Design review of a nanobody against an Alcaligenaceae heavy-metal-associated domain

The target, a heavy-metal-associated domain-containing protein from Alcaligenaceae (possibly one domain of it): MNTYPQTLTWTVRNLNCSGCASRLLRLLNAQDGVIEARVEVDTKNVELDFDPRRSNPETLRHAIEAGGFAV

The starting binder, a 120-residue nanobody: DVQLVESGGGLVQAGGSLGLSCAASGTISNIKMMGWYRQAPGKQREMVATSPRSGSALYADSAKGRFTISRDNAKNTVYLQMNSLKPEDTAVYYCNYFSAAGPDNEEDYWGQGTQVTVSS

Predicted starting complex, target first:
Amino acid sequence: MNTYPQTLTWTVRNLNCSGCASRLLRLLNAQDGVIEARVEVDTKNVELDFDPRRSNPETLRHAIEAGGFAV
Amino acid sequence: DVQLVESGGGLVQAGGSLGLSCAASGTISNIKMMGWYRQAPGKQREMVATSPRSGSALYADSAKGRFTISRDNAKNTVYLQMNSLKPEDTAVYYCNYFSAAGPDNEEDYWGQGTQVTVSS
């Protein structure tokens, strides 16, 4: 069975500063199954690669919301 | 225990430049983020620049256009080039590596700090 990293992208509506973006990246990088995360503050886009055997989009979205970010 | 060691700090005149580097005393696996923070006396530690493994670096507003973070992933080394230094940049600068080996195995590594003093 081949399992690929999958990529997710969200716009985070309240991502207004670089310090906030840094906190979001640390939160995401701490989640099980997250391989890489990156953010563009100017567009408020966050992109991450994850292992679908260890996580899923809903779990990751809930983690973002629990951290106080609006997706 | 693995320790991070900063180098490159010192005393410099306003308008000058300094380059900081950070190396680990051993192996750290799965480093997700590398960054630089600073703390001036009586102030909270603040992010200066942080670099995810891929994608754009993040900079504090006070650093944009003057400071550049770069990293050498092969050597697990991070650098901060600081140009157009101002007395307000005077602080102890800390490097930080964030690794995550699993959901309960996140680790923050911090250096001991290097003093940067910018005189007017």

The site spanned a target helix from S18 to A30, the loop after it, and the stretch from I35 to D42, mostly strand. The nanobody's CDR1 and CDR3 lay against the helix and loop, while CDR2 reached along the strand. Residues are numbered sequentially along each chain, not by an antibody scheme. Every structure and binding outcome described here was computed, and none was measured.

The first candidate was P52T+G102N+E106A. In the start, P52 rested on target L25, G102 had no stable contact, and E106 lay against target A30. With these edits, predicted association improved greatly, and all three were carried forward as the running best. T52 packed and hydrogen-bonded with target E36, and the binder's S54 added a backbone bond there, although CDR2 lost hydrogen bonds to target R38 and E40. N102 and A106 only grazed the target. Offering a hydroxyl to the carboxylate may have helped, but no edit was tested separately.

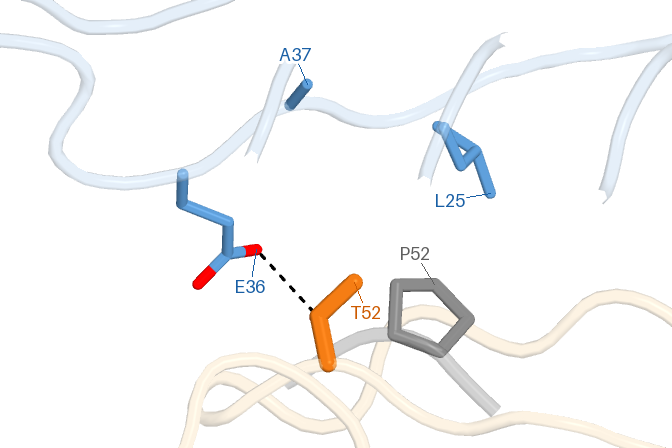
P52T is shown with target L25, E36 and A37, with the old side chain in gray, the new one in orange and target residues in blue. These views use one predicted model apiece and draw its polar contacts as dashes; a bond that most other predictions lack is treated as absent in the text.

Next came S54A+F98S. S54 had bonded to target E36 through both backbone and side chain, and F98 had covered target R26 and A30. The predicted effect on engagement was a large reduction, and the pair was dropped. The complex could not be modelled reliably. Losing either the hydroxyl at the strand or the ring on the helix could have been responsible.

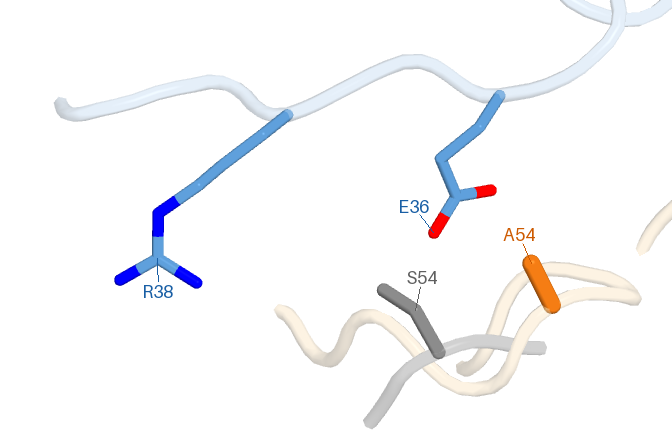
S54A is shown with target E36 and R38.

A101Y+E107Y changed the edge of the interface, where A101 had brushed target A30, Q31 and D32 and E107 had no lasting contact. The pair seemed to help binding in the prediction and joined the running best. Neither tyrosine added a firm contact, so the gain was not readily explained. The binder's N102 acquired a backbone hydrogen bond with target A30, hinting at a shift in CDR3, while its K64 lost a salt bridge to target D42.

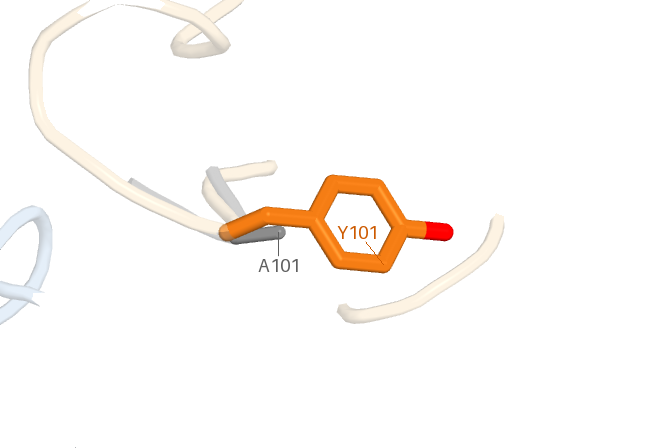
A101Y is shown, with no target residue near enough to be drawn.

In L58Y+Y101S, the leucine had nestled against target A21, S22, L25 and V39, while the tyrosine had only skimmed the target's A30 to D32. Predicted recognition was much poorer, and neither edit was kept. Y58 still touched target L25 and V39 and bonded to the V39 backbone, but it left A21 and S22. S101 stayed peripheral. A rigid ring probably fitted between helix and strand less well than leucine, though the serine may have contributed.

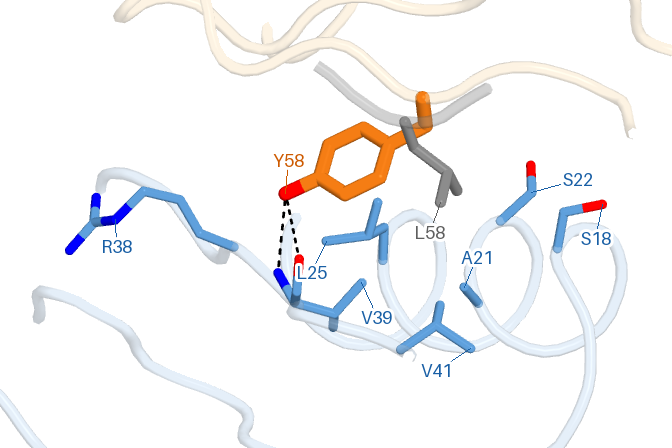
L58Y is shown with target S18, A21, S22, L25, R38, V39 and V41.

S54T+L58H altered the serine bonded to target E36 and the same leucine between helix and strand. Modelled association deteriorated sharply, leaving the running best unchanged. T54 retained a hydrogen bond to target E36 but lacked the backbone one. H58 behaved like the tyrosine, bonding to the target's V39 backbone while giving up A21 and S22. The repetition suggested that this bond was a poor trade for nonpolar packing, although another edit was again present.

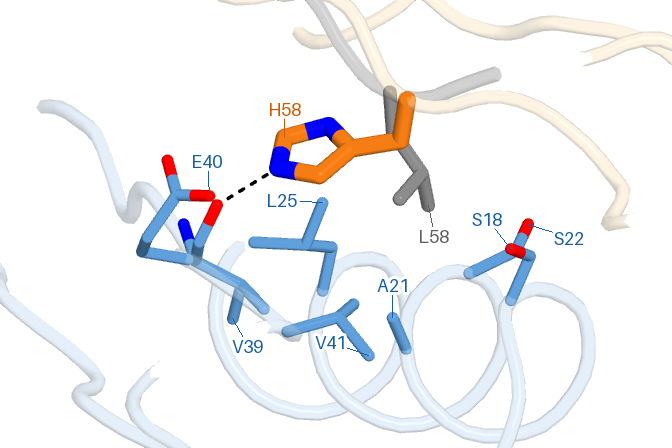
L58H is shown with target S18, A21, S22, L25, E40, V39 and V41.

N96F+F98L replaced an asparagine that just reached target R26 and the phenylalanine lying over target R26 and A30. Predicted engagement fell below the running best, so both were discarded. F96 found no stable partner, and L98 touched target R26 and N29 instead of A30. The backbone bond from the binder's N102 to target A30 also disappeared. Leucine may have covered the arginine and helix less well than a flat ring, or the bulk at 96 may have disturbed CDR3.

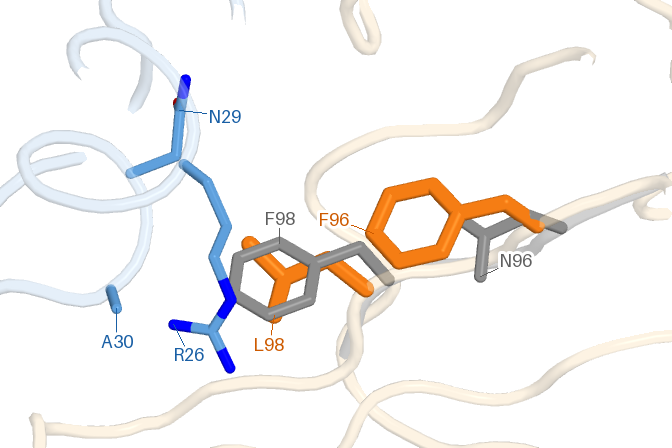
F98L and N96F are shown with target R26, N29 and A30.

A100T was a single edit to an alanine that sat against target A30. It seemed to hurt computed binding and was not retained. T100 kept that contact, but the binder's N102 lost both its backbone bond to target A30 and its packing on D32. The branched side chain probably nudged the loop out of a close fit.

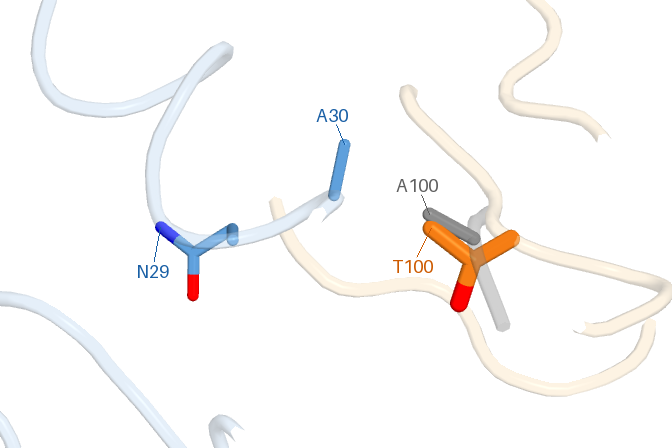
A100T is shown with target N29 and A30.

L58R changed only the leucine contacting target A21, S22, L25 and V39. In this variant, predicted recognition was far poorer, and the leucine stayed. No dependable binding arrangement emerged. This isolated position 58, and together with the tyrosine and histidine results it suggested that the largely nonpolar patch preferred a compact aliphatic side chain to a polar or charged one.

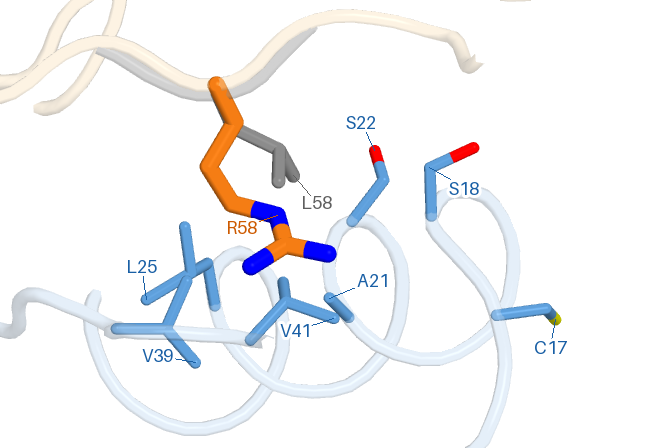
L58R, laid onto the earlier design's pose, is shown with target C17, S18, A21, S22, L25, V39 and V41.

P103F+D108A replaced a proline resting on target Q31 and an aspartate that formed a salt bridge with target R26. Predicted association weakened greatly, and the candidate was set aside. The nanobody could not be placed on the target with confidence. Removing the arginine's charge partner was a plausible cause, as was losing the proline's restraint on CDR3.

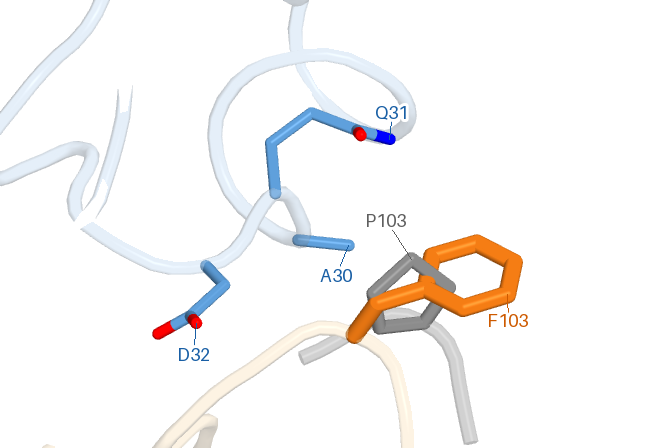
P103F, laid onto the earlier design's pose, is shown with target A30, Q31 and D32.

M33L edited a CDR1 methionine that lay across target L25, R26 and N29. Predicted engagement improved, and the edit entered the running best. L33 kept target L25 and R26 and let go of N29. Elsewhere, the binder's T50 came to pack on target L25, and its K64 regained the salt bridge with target D42. The shorter, less flexible leucine probably let the binder settle more snugly around target L25.

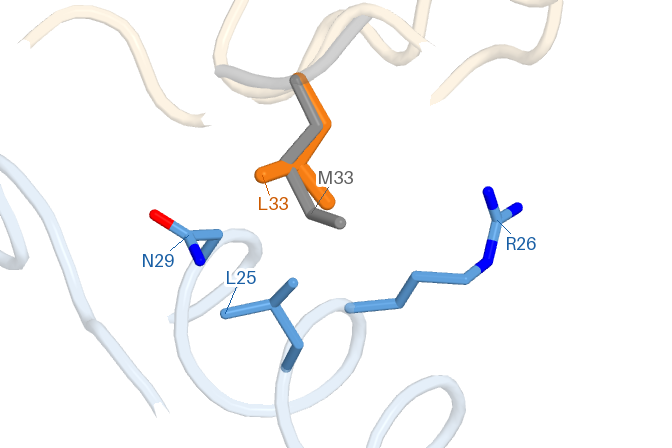
M33L is shown with target L25, R26 and N29.

S56Y+N102Y+P103K enlarged residues that had leaned on target R38, D32 and Q31, respectively. The combination seemed to hurt modelled binding and was not adopted. Y56 stayed on target R38 and added a hydrogen bond to the V39 backbone, but Y102 and K103 made only glancing contacts. The binder's K32 also lost its bond to the target's N29 backbone. Looser contact around the end of the helix may have outweighed anything gained at the strand.

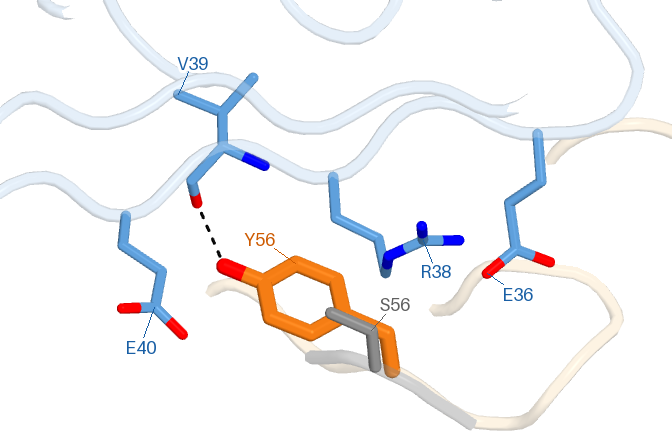
S56Y is shown with target E36, R38, V39 and E40.

In T52R+P103T, the threonine had been hydrogen-bonded to target E36 and the proline had touched target Q31. Predicted recognition was much poorer, so the running best stood. R52 formed no salt bridge with target E36 and lay against target R38 instead, while T103 shifted to target A30 with a backbone bond. The binder's T50 and S56 lost their packing on target L25 and R38. Arginine was probably too long for this spot and ended up beside a like charge, though the proline edit clouded the attribution.

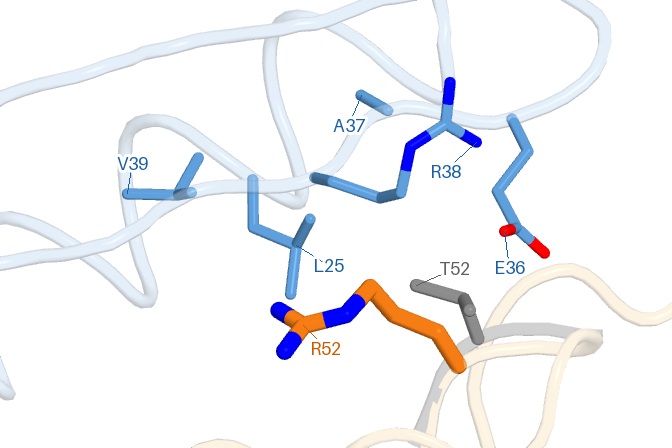
T52R is shown with target L25, E36, A37, R38 and V39.

D108Y altered only the aspartate paired with target R26. With this edit, predicted association deteriorated severely, and the aspartate was retained. The nanobody took a different pose, with Y108 against target Y4 and bonded to the P5 backbone. Alongside the earlier candidate containing D108A, this suggested that the salt bridge helped hold the binder at its site.

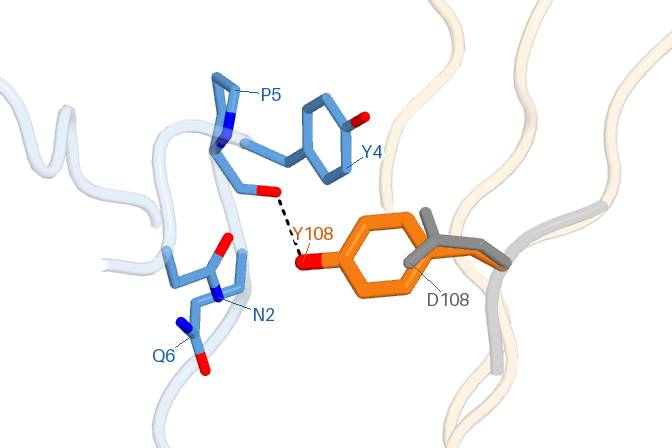
D108Y, with the old binder laid onto the new pose, is shown with target N2, Y4, P5 and Q6.

R53Y+S54D+S56K reworked the tip of CDR2, where R53 had grazed target E36, S54 had hydrogen-bonded to it, and S56 had touched target R38. Computed engagement was reduced, and the edits were dropped. D54 and K56 formed salt bridges with target R38 and E40, respectively, and Y53 made a backbone bond to target E36. However, D54 also sat close to the negative charge of that glutamate, and the binder's T52 and L58 lost packing on target E36 and L25. Repulsion and poorer packing may have cost more than the exposed ion pairs returned.

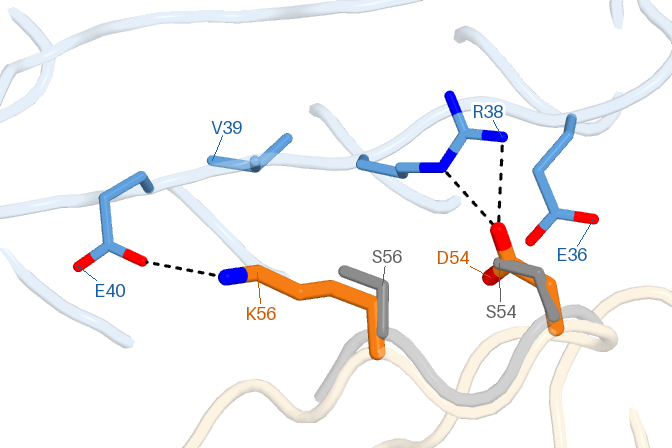
S54D and S56K are shown with target E36, R38, V39 and E40.

T52R+N102S+P103S replaced residues that had contacted target E36, D32 and Q31, in that order. The set seemed to hurt predicted binding badly and was not carried forward. It gave no trustworthy complex from which to read contacts. Both candidates with R52 had now fared poorly, but both also lacked P103, so the two explanations remained entangled.

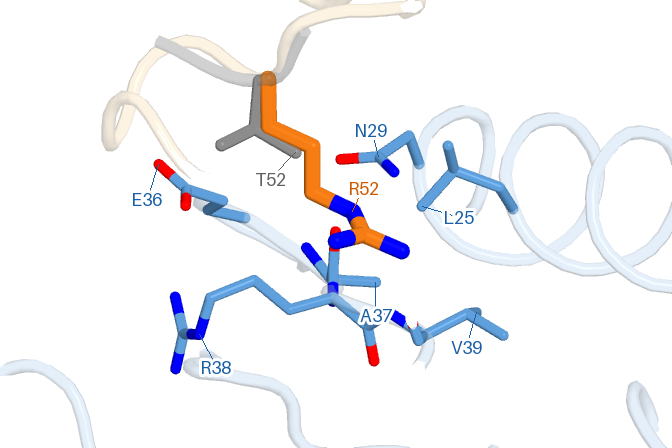
T52R, laid onto the earlier design's pose, is shown with target L25, N29, E36, A37, R38 and V39.

L33F+S54A+P103A changed the leucine on target L25 and R26, the serine bonded to target E36, and the proline on target Q31. Predicted recognition was far poorer, and the running best remained. F33 kept the leucine's partners and reached target N29, while the binder's K32 lost its bond to that residue's backbone. A54 held only the backbone bond to target E36, and A103 bonded to the A30 backbone. Crowding at 33, the missing hydroxyl and a floppier CDR3 were all possible causes.

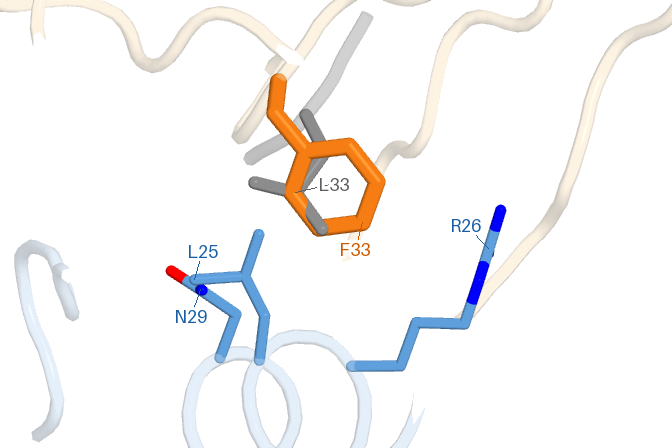
L33F is shown with target L25, R26 and N29.

The best design overall was the one reached with M33L, carrying M33L+P52T+A101Y+G102N+E106A+E107Y. It was predicted to bind far better than the start, with a confidently modelled interface.

Its sequence: DVQLVESGGGLVQAGGSLGLSCAASGTISNIKLMGWYRQAPGKQREMVATSTRSGSALYADSAKGRFTISRDNAKNTVYLQMNSLKPEDTAVYYCNYFSAYNPDNAYDYWGQGTQVTVSS

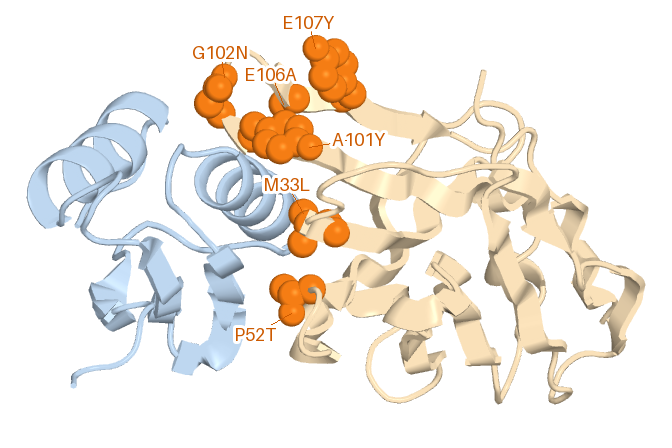
The whole final complex is shown with the target in pale blue, the binder in pale orange and the side chains that differ from the start as orange spheres.

For this target, the predictions favored compact nonpolar side chains around target L25 and an acidic partner for target R26. On the binder, that meant leucine at 58 against target A21, S22 and L25, leucine at 33, and aspartate at 108, each supported by a single-edit comparison. They also favored a small residue at 100 against target A30. With less certainty, because the edits came in groups, they favored small hydroxyl side chains at 52 and 54 facing target E36, phenylalanine at 98 over target R26 and A30, and proline at 103. The binder's K32, bonded to the target backbone at N29 and V34, and its framework M47 and K64 also contributed contacts but were never varied. The predictions weighed against polar rings or charge at 58, arginine at 52, an acid beside target E36, and loss of the R26 salt bridge. New hydrogen bonds or ion pairs did not rescue the candidates that gave up close packing.